Client: The target is RelE, the toxin of a bacterial addiction module. Its site combines a partly hydrophobic helix with nearby strands and loops rich in basic and aromatic residues.

Target sequence: MNFDTAHDFERDCKRLAKRYRSLEEDIGELKKVLALFPIGNGKHFATLVETDMVKIVKARLFCRYLKGSSLRVIYAYNEEAEHINFIELYFKGDQEMEDETRIKAYLKI

Starting minibinder, 83 residues: QKRYEKNDVTILYWEDKNGLLRIAVAKSDDGIIKNAAYVAVLDKDSPFGKRALSILEDRIQNPESLKNLVEEFDDLIDEIESQ

In silico complex, binder last:
């Protein structure tokens, strides 16, 4: 599995890392899971958009500093390329929903 | 890191470098991941962590019960987060 990050995701990470010191390590642990289970339909995974080439997925991210799964990641999964591109990271308390503008920009729609 | 694979169920579990129990459970079909439940992250010494380990150990010993394991961990996580 190949992982990449959008510029806006990196900005989200820098901002949230000021509040959540464990964030880089927590994302690293999530990547270990996503390498084996890149999609799902349990309560911790939601496929937001599905195209012929990619699936846009929202997943819960556990944060050791918060001792809970109050962070959300949005990523694009391309099964054929074995590639995940992280698009957005947010705290559920700051933002109720993902930024659809980023998803539309990624999908060029 | 421990991996158990039986029928249409794949279980991954490990203790991370901070002592937290991490559990990933998925349904698969012909080796293709079809339905993944989330990673449970628990203190292994907490009541919920002990309950999760007990469920894992029991369901691994009884292969017929593995088909419902994904739903049990989803329900457990709902119980934790609803409190």
């Amino acid at each position: 599995m190949n992982f990449d990050t959008a510029h806006d995701f990196e900005r989200d990470c820098k901002r949230l890392a000021k509040r959540y010191r464990s964030l880089e390590e927590d994302i690293g642990e999530l990547k270990k899971v996503l390498a084996l289970f890149p999609i799902g339909n349990g309560k911790h995974f939601a496929t937001l958009v599905e195209t012929d080439m990619v699936k846009i997925v929202k997943a819960r991210l556990f944060c050791r500093y918060l001792k809970g799964s109050s962070l959300r990641v949005i990523y694009a999964y391309n099964e054929e390329a074995e590639h995940i591109n992280f698009i957005e990271l947010y705290f559920k308390g700051d933002q109720e929903m993902e930024d659809e503008t980023r998803i539309k920009a990624y999908l060029k729609i | 890191q421990k991996r158990y694979e039986k029928n249409d169920v794949t279980i991954l579990y490990w203790e991370d470098k901070n002592g937290l129990l991490r559990i990933a459970v998925a349904k698969s079909d012909d080796g293709i991941i079809k339905n993944a439940a989330y990673v449970a992250v628990l203190d292994k010494d907490s009541p919920f962590g002990k309950r999760a380990l007990s469920i894992l150990e029991d369901r691994i010993q009884n292969p017929e019960s593995l088909k419902n394991l994904v739903e049990e961990f989803d329900d457990l996580i709902d119980e934790i987060e609803s409190q």

Consultant: Each round edits the binder that is the running best at that point. Every effect on binding is estimated from computed structures, and none has been tested experimentally.

Client: Round 1 pairs D16Y with A36Q. Binder Asp16 grazes target Glu29, and Ala36 grazes the target's Gly40 to Gly42 loop and Phe45. What happens?

Consultant: The pair underperforms badly in silico. No reliable complex is predicted, so the loss cannot be assigned to either edit.

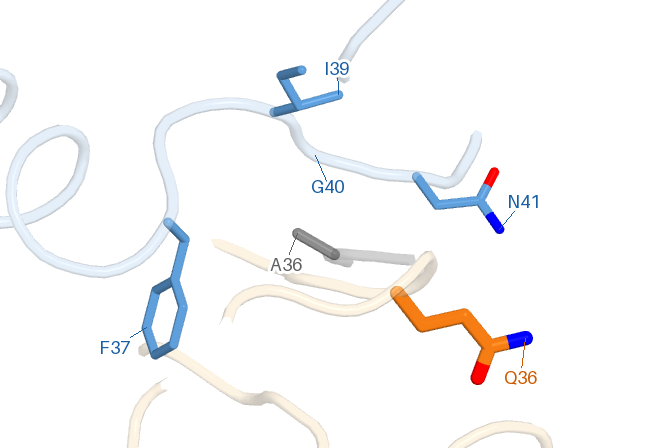
A36Q near target Phe37, Ile39, Gly40 and Asn41, with the old side chain gray, the new one orange and target residues blue. The close-ups each come from a single predicted structure, whose polar contacts are dashed; some don't hold up in repeat predictions, and the text doesn't count them.

Client: Round 2 makes two strand edits, T10F and Y38T. Thr10 rests on target Phe37, and Tyr38 on target His44.

Consultant: Together they are expected to reduce affinity sharply. The binder's placement becomes uncertain, and the two effects cannot be separated.

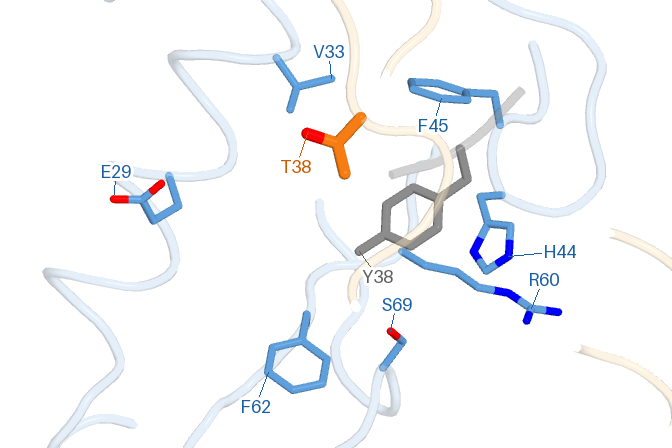
Y38T, overlaid on the earlier pose, near target Val33, His44, Phe45 and Phe62.

Client: What about V39Y in round 3? Val39 lies against target Val33.

Consultant: Predicted affinity is about unchanged, so valine stays. Tyrosine reaches target Leu30, Val33 and Phe62, and its backbone hydrogen-bonds to target His44, without evident benefit.

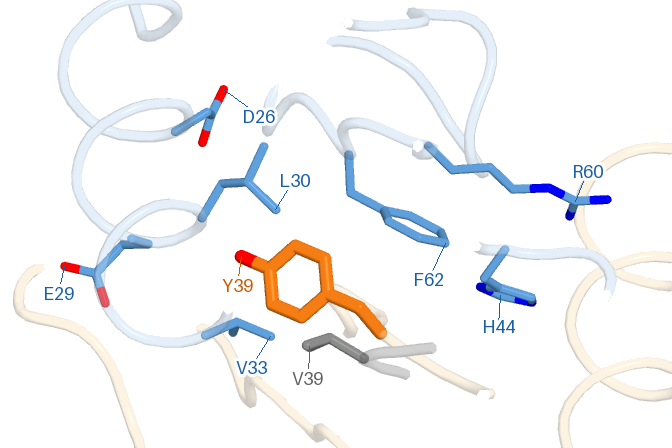
V39Y among target Leu30, Val33, His44 and Phe62.

Client: Round 4 tries R22L on the third strand, where Arg22 leans on target Glu29.

Consultant: It underperforms in silico by a wide margin. There is no dependable pose to inspect, but leucine probably suits this acidic patch less well than a positive side chain.

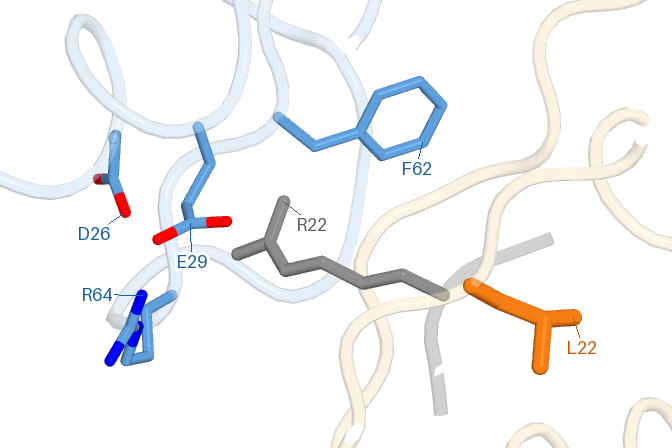
R22L near target Asp26, Glu29, Phe62 and Arg64.

Client: Round 5 combines R22Y, at that same Glu29 contact, with E81D. Glu81, on the binder's second helix, forms a salt bridge with target Arg60.

Consultant: This combination is expected to reduce affinity. Its pose is unresolved, so the lost positive charge and the shortened acid are both suspects.

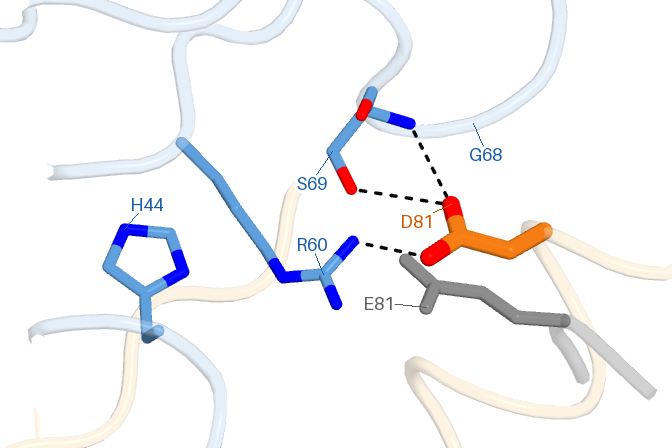
E81D near target His44, Arg60, Gly68 and Ser69.

Client: Round 6 is D78Q on that helix. Asp78 has a salt bridge with target Lys43.

Consultant: The variant ties with the running best in silico and is not kept. Glutamine only brushes Lys43, but binder Asp74 gains a hydrogen bond to target His44 and binder Ile77 meets target Phe62, which may compensate.

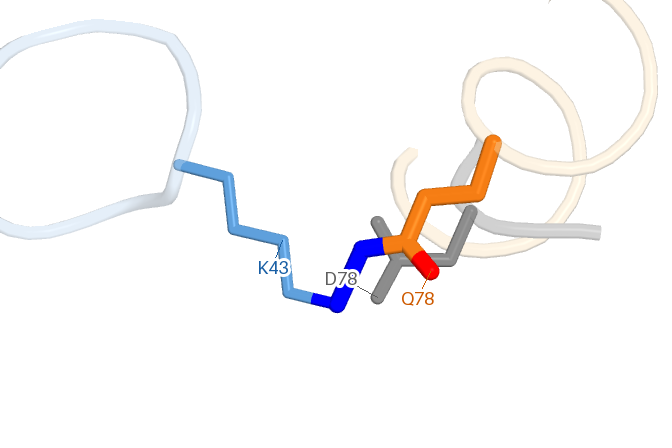
D78Q beside target Lys43.

Client: Round 7 brings R22M and A36M, replacing the arginine on target Glu29 and the alanine by the target's Gly40 loop.

Consultant: A large reduction in affinity is expected. With no trustworthy arrangement of the chains, neither methionine can be singled out.

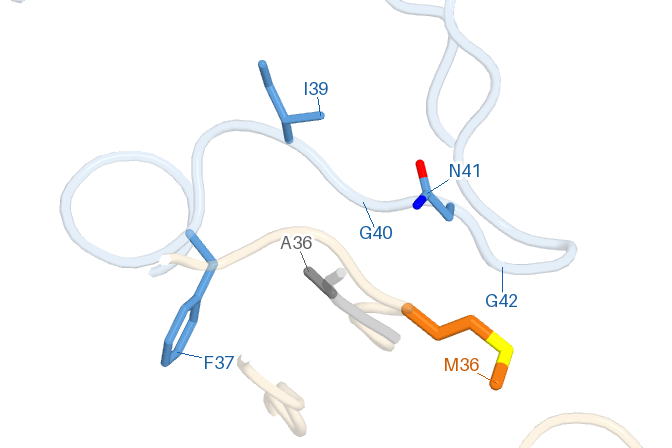
A36M near target Phe37 and Ile39 to Gly42.

Client: How does Y38L fare in round 8, given Tyr38's contact with target His44?

Consultant: It performs about equally in silico, and tyrosine remains. Leucine touches target His44 and Phe62, suggesting that a medium hydrophobic side chain can stand in here.

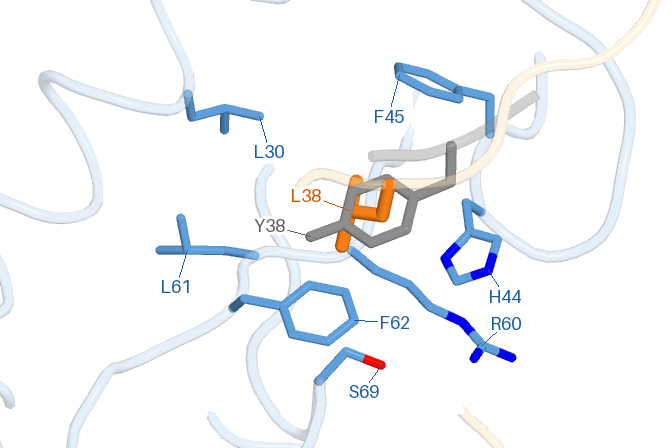
Y38L among target Leu30, His44, Phe45 and Phe62.

Client: Round 9 takes R22Y alone, again opposite target Glu29.

Consultant: It underperforms in silico, and no convincing pose emerges. The tyrosine is therefore enough to cause a predicted loss without E81D, plausibly because the positive charge is gone.

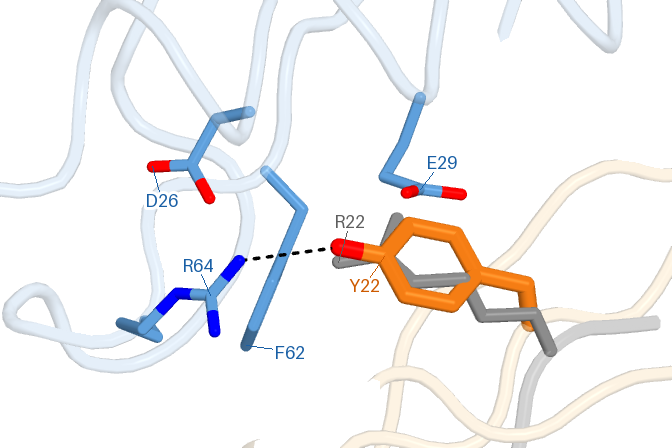
R22Y near target Asp26, Glu29, Phe62 and Arg64.

Client: Round 10 joins N35G and V41P. Asn35, on the fourth strand, skims target Asn41 and Gly42. Binder Val41, in the following loop, sits on target Phe62.

Consultant: This pair outperforms the starting design in silico and becomes the running best. Pro41 covers target Phe62, Cys63 and Arg64, while Gly35 makes only faint contact. Binder Asp74 gains hydrogen bonds with target His44 and the Lys43 backbone. Proline may stiffen the loop in a useful shape, though either edit could be responsible.

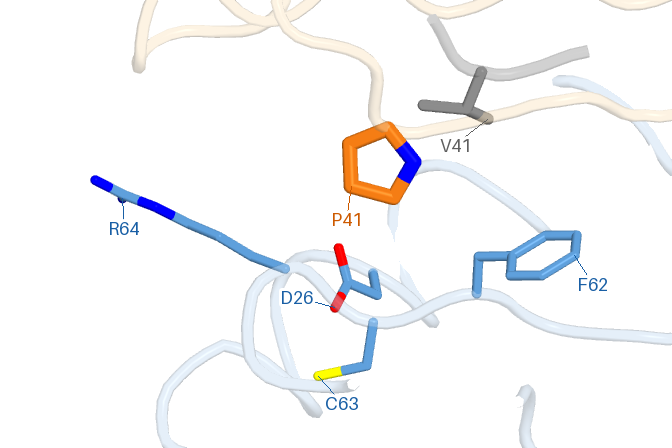
V41P near target Asp26, Phe62, Cys63 and Arg64.

Client: Round 11 adds A40G in the same loop. Ala40 hardly reaches target Phe62.

Consultant: The edit is expected to enhance affinity and is carried forward. Glycine's contact is just as faint, so contacts don't explain the gain. It might allow a more comfortable backbone turn before the proline.

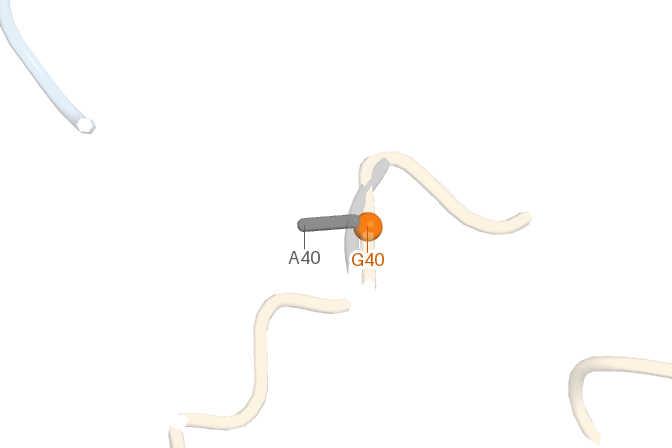
A40G, with no target residue close enough to be drawn.

Client: Round 12 tests R22M by itself. In the running best, Arg22 touches target Glu29 and now also forms a salt bridge with target Asp26.

Consultant: Methionine underperforms arginine in silico. It keeps the Glu29 contact but cannot make the salt bridge, and binder Asn18 loses its hydrogen bond to target Glu25. New hydrogen bonds from binder Tyr38 to the target backbone apparently fail to make up the difference.

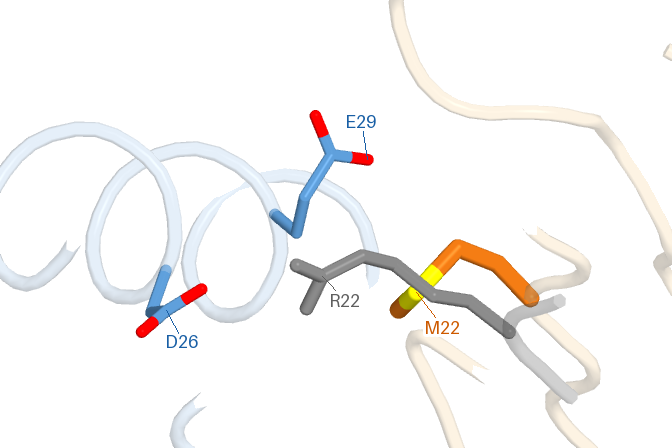
R22M beside target Asp26 and Glu29.

Client: Round 13 revisits R22Y on this newer background, with those same arginine contacts at stake.

Consultant: Once more, it is expected to reduce affinity. Tyrosine lies against target Glu29, but the Asp26 bridge disappears, even as binder Asp16 gains one with target Arg64. Every replacement tried for Arg22 is uncharged, which points to charge as the missing feature.

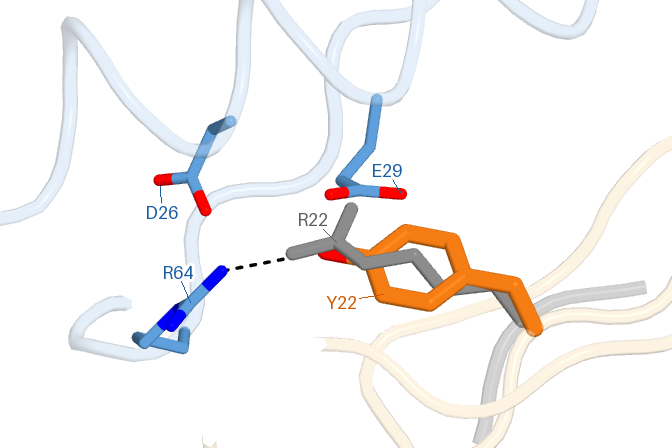
R22Y beside target Asp26, Glu29 and Arg64.

Client: And P41W in round 14? Pro41 nestles against target Phe62, Cys63 and Arg64.

Consultant: That variant underperforms severely in silico. Tryptophan retains those partners and hydrogen-bonds to target Asp26, yet binder Leu20 leaves Arg64, and binder Ile80 and Glu81 leave Phe62. The bulky ring may push neighboring surfaces apart.

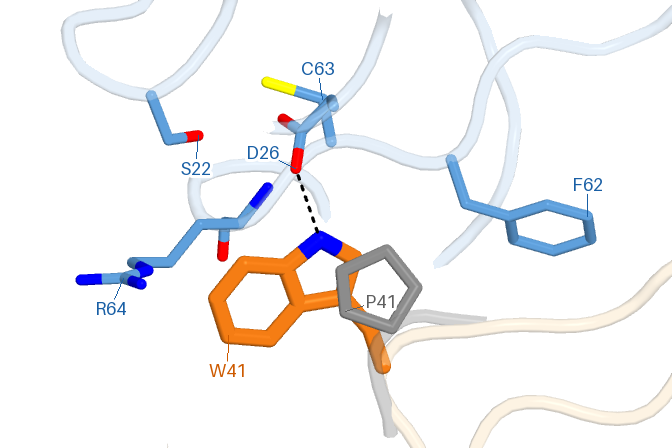
P41W near target Asp26, Phe62, Cys63 and Arg64.

Client: Round 15 is Y38R. By now Tyr38 rests against target Leu30 and Val33.

Consultant: Arginine is expected to reduce affinity greatly. No credible complex results, perhaps because burying a charge against these hydrophobic residues is costly.

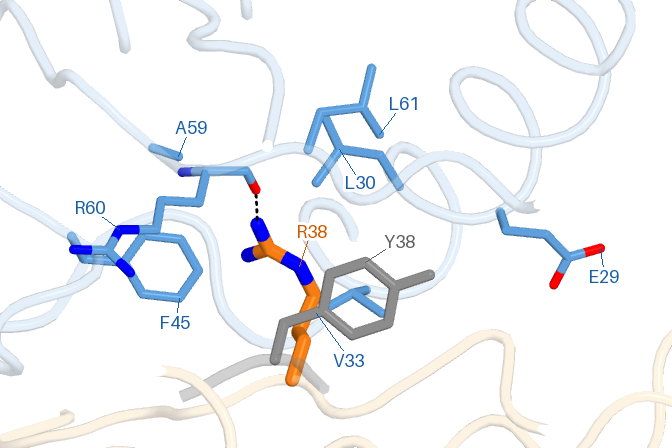
Y38R among target Leu30, Val33, Phe45 and Arg60.

Client: Round 16 makes A36G, where Ala36 now contacts target Phe45.

Consultant: It comes out level in silico, so alanine stays. Glycine only skirts Phe45 and the nearby loop. Binder Thr10, Leu12 and Ala24 lose target Phe37, possibly offset by new contacts with target Leu36 and Lys32.

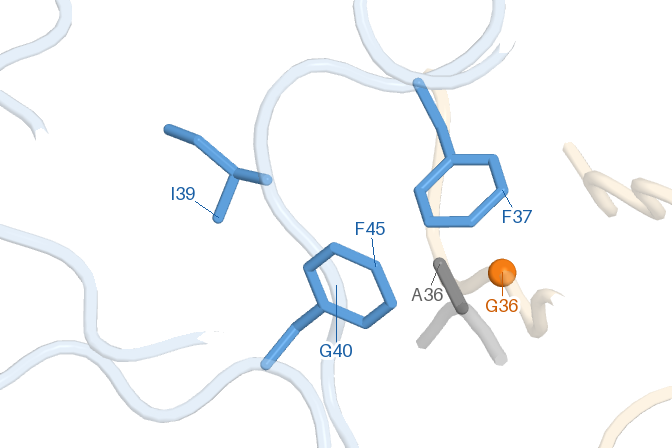
A36G near target Phe37, Ile39, Gly40 and Phe45.

Client: Round 17 changes that same alanine on target Phe45 with A36L.

Consultant: Leucine outperforms alanine in silico and joins the running best. It touches both target Phe37 and Phe45, and binder Tyr38 also reaches Phe45, although binder Ile33 loses target Ile39. The branched hydrophobic side chain likely fills space between the aromatic rings.

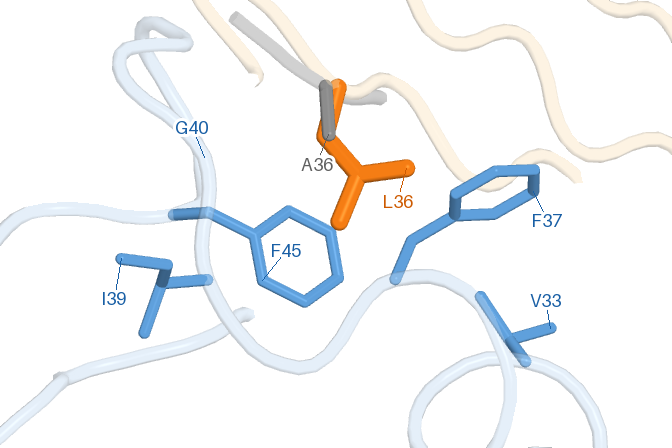
A36L near target Val33, Phe37, Ile39 and Phe45.

Client: Round 18 tries Y38W. Tyr38 currently contacts target Leu30, Val33 and Phe45.

Consultant: The expected result is much reduced affinity. Tryptophan keeps those contacts, adds target Glu29 and Leu61, and hydrogen-bonds to the target's Arg60 backbone, while binder Glu81 loses target Ser69. The contacts hardly explain such a drop, though the larger ring may fit only with strain.

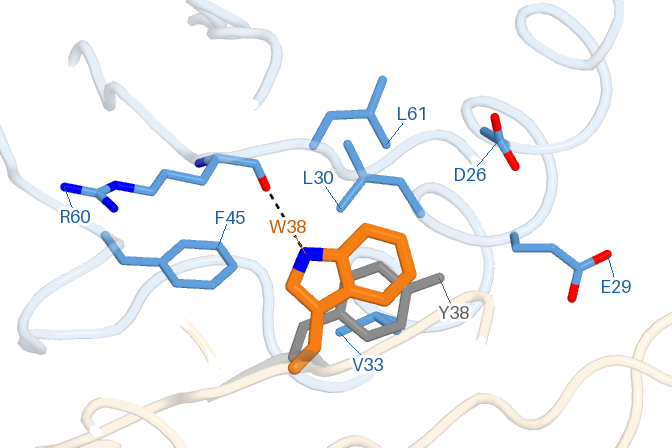
Y38W among target Leu30, Val33, Phe45, Arg60 and Leu61.

Client: Round 19 is D78H. Asp78 now forms salt bridges with target Lys43 and Arg60 and a hydrogen bond with target His44.

Consultant: In silico, it underperforms heavily. Histidine finds no lasting partner, and binder Glu81 loses its hold on target Phe62 and Ser70. The acid probably matters more now than when glutamine was tolerated and Lys43 was its only partner, although histidine's shape could also contribute.

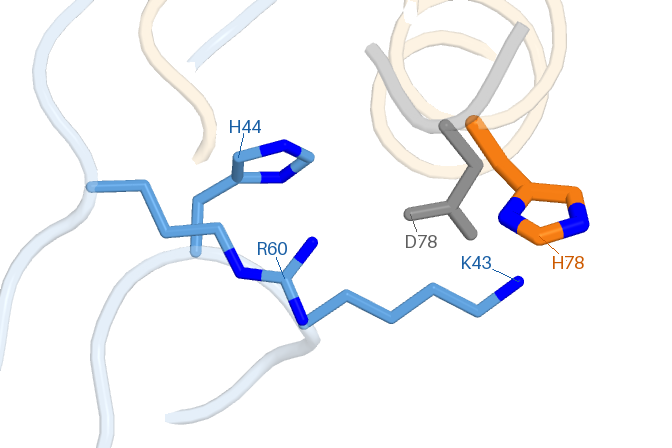
D78H near target Lys43, His44 and Arg60.

Client: Which design ranks highest overall?

Consultant: The one carrying N35G, A36L, A40G and V41P, which far outperforms the start in silico and has a confidently predicted interface.

Its sequence: QKRYEKNDVTILYWEDKNGLLRIAVAKSDDGIIKGLAYVGPLDKDSPFGKRALSILEDRIQNPESLKNLVEEFDDLIDEIESQ

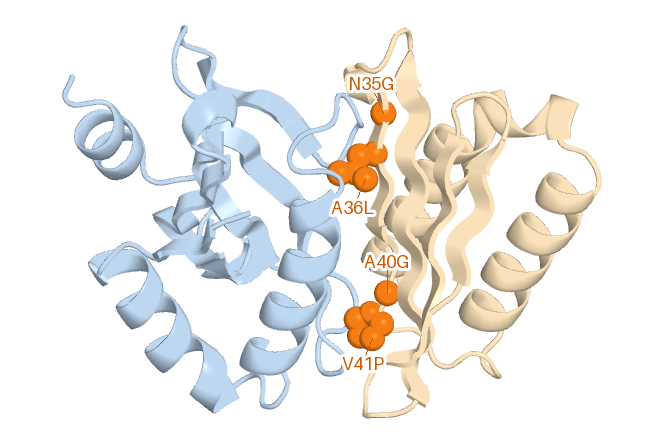
The final complex, with the target pale blue, the binder pale orange and side chains that differ from the start as orange spheres.

Client: So what does this target want from a binder?

Consultant: The predictions favor a hydrophobic sheet face with matching charges around it. Binder Leu36 and Tyr38 cover target Leu30, Val33, Phe37 and Phe45, supported by binder Leu12, Trp14 and Ile33. In the adjoining binder loop, they favor Gly40 followed by a compact Pro41 against target Phe62 and Arg64, though the proline's benefit is seen only together with Gly35.

On one flank, they favor positive Arg22 facing target Asp26 and Glu29. On the other, the binder's helix presents acids: Asp74 and Asp78 toward target Lys43 and His44, Asp78 and Glu81 toward target Arg60, and Glu81 also toward target Arg72.

They disfavor uncharged replacements at binder position 22, arginine or tryptophan at 38, tryptophan at 41 and histidine at 78. Extra contacts alone are a poor guide, since both tryptophans add partners while sharply lowering predicted affinity.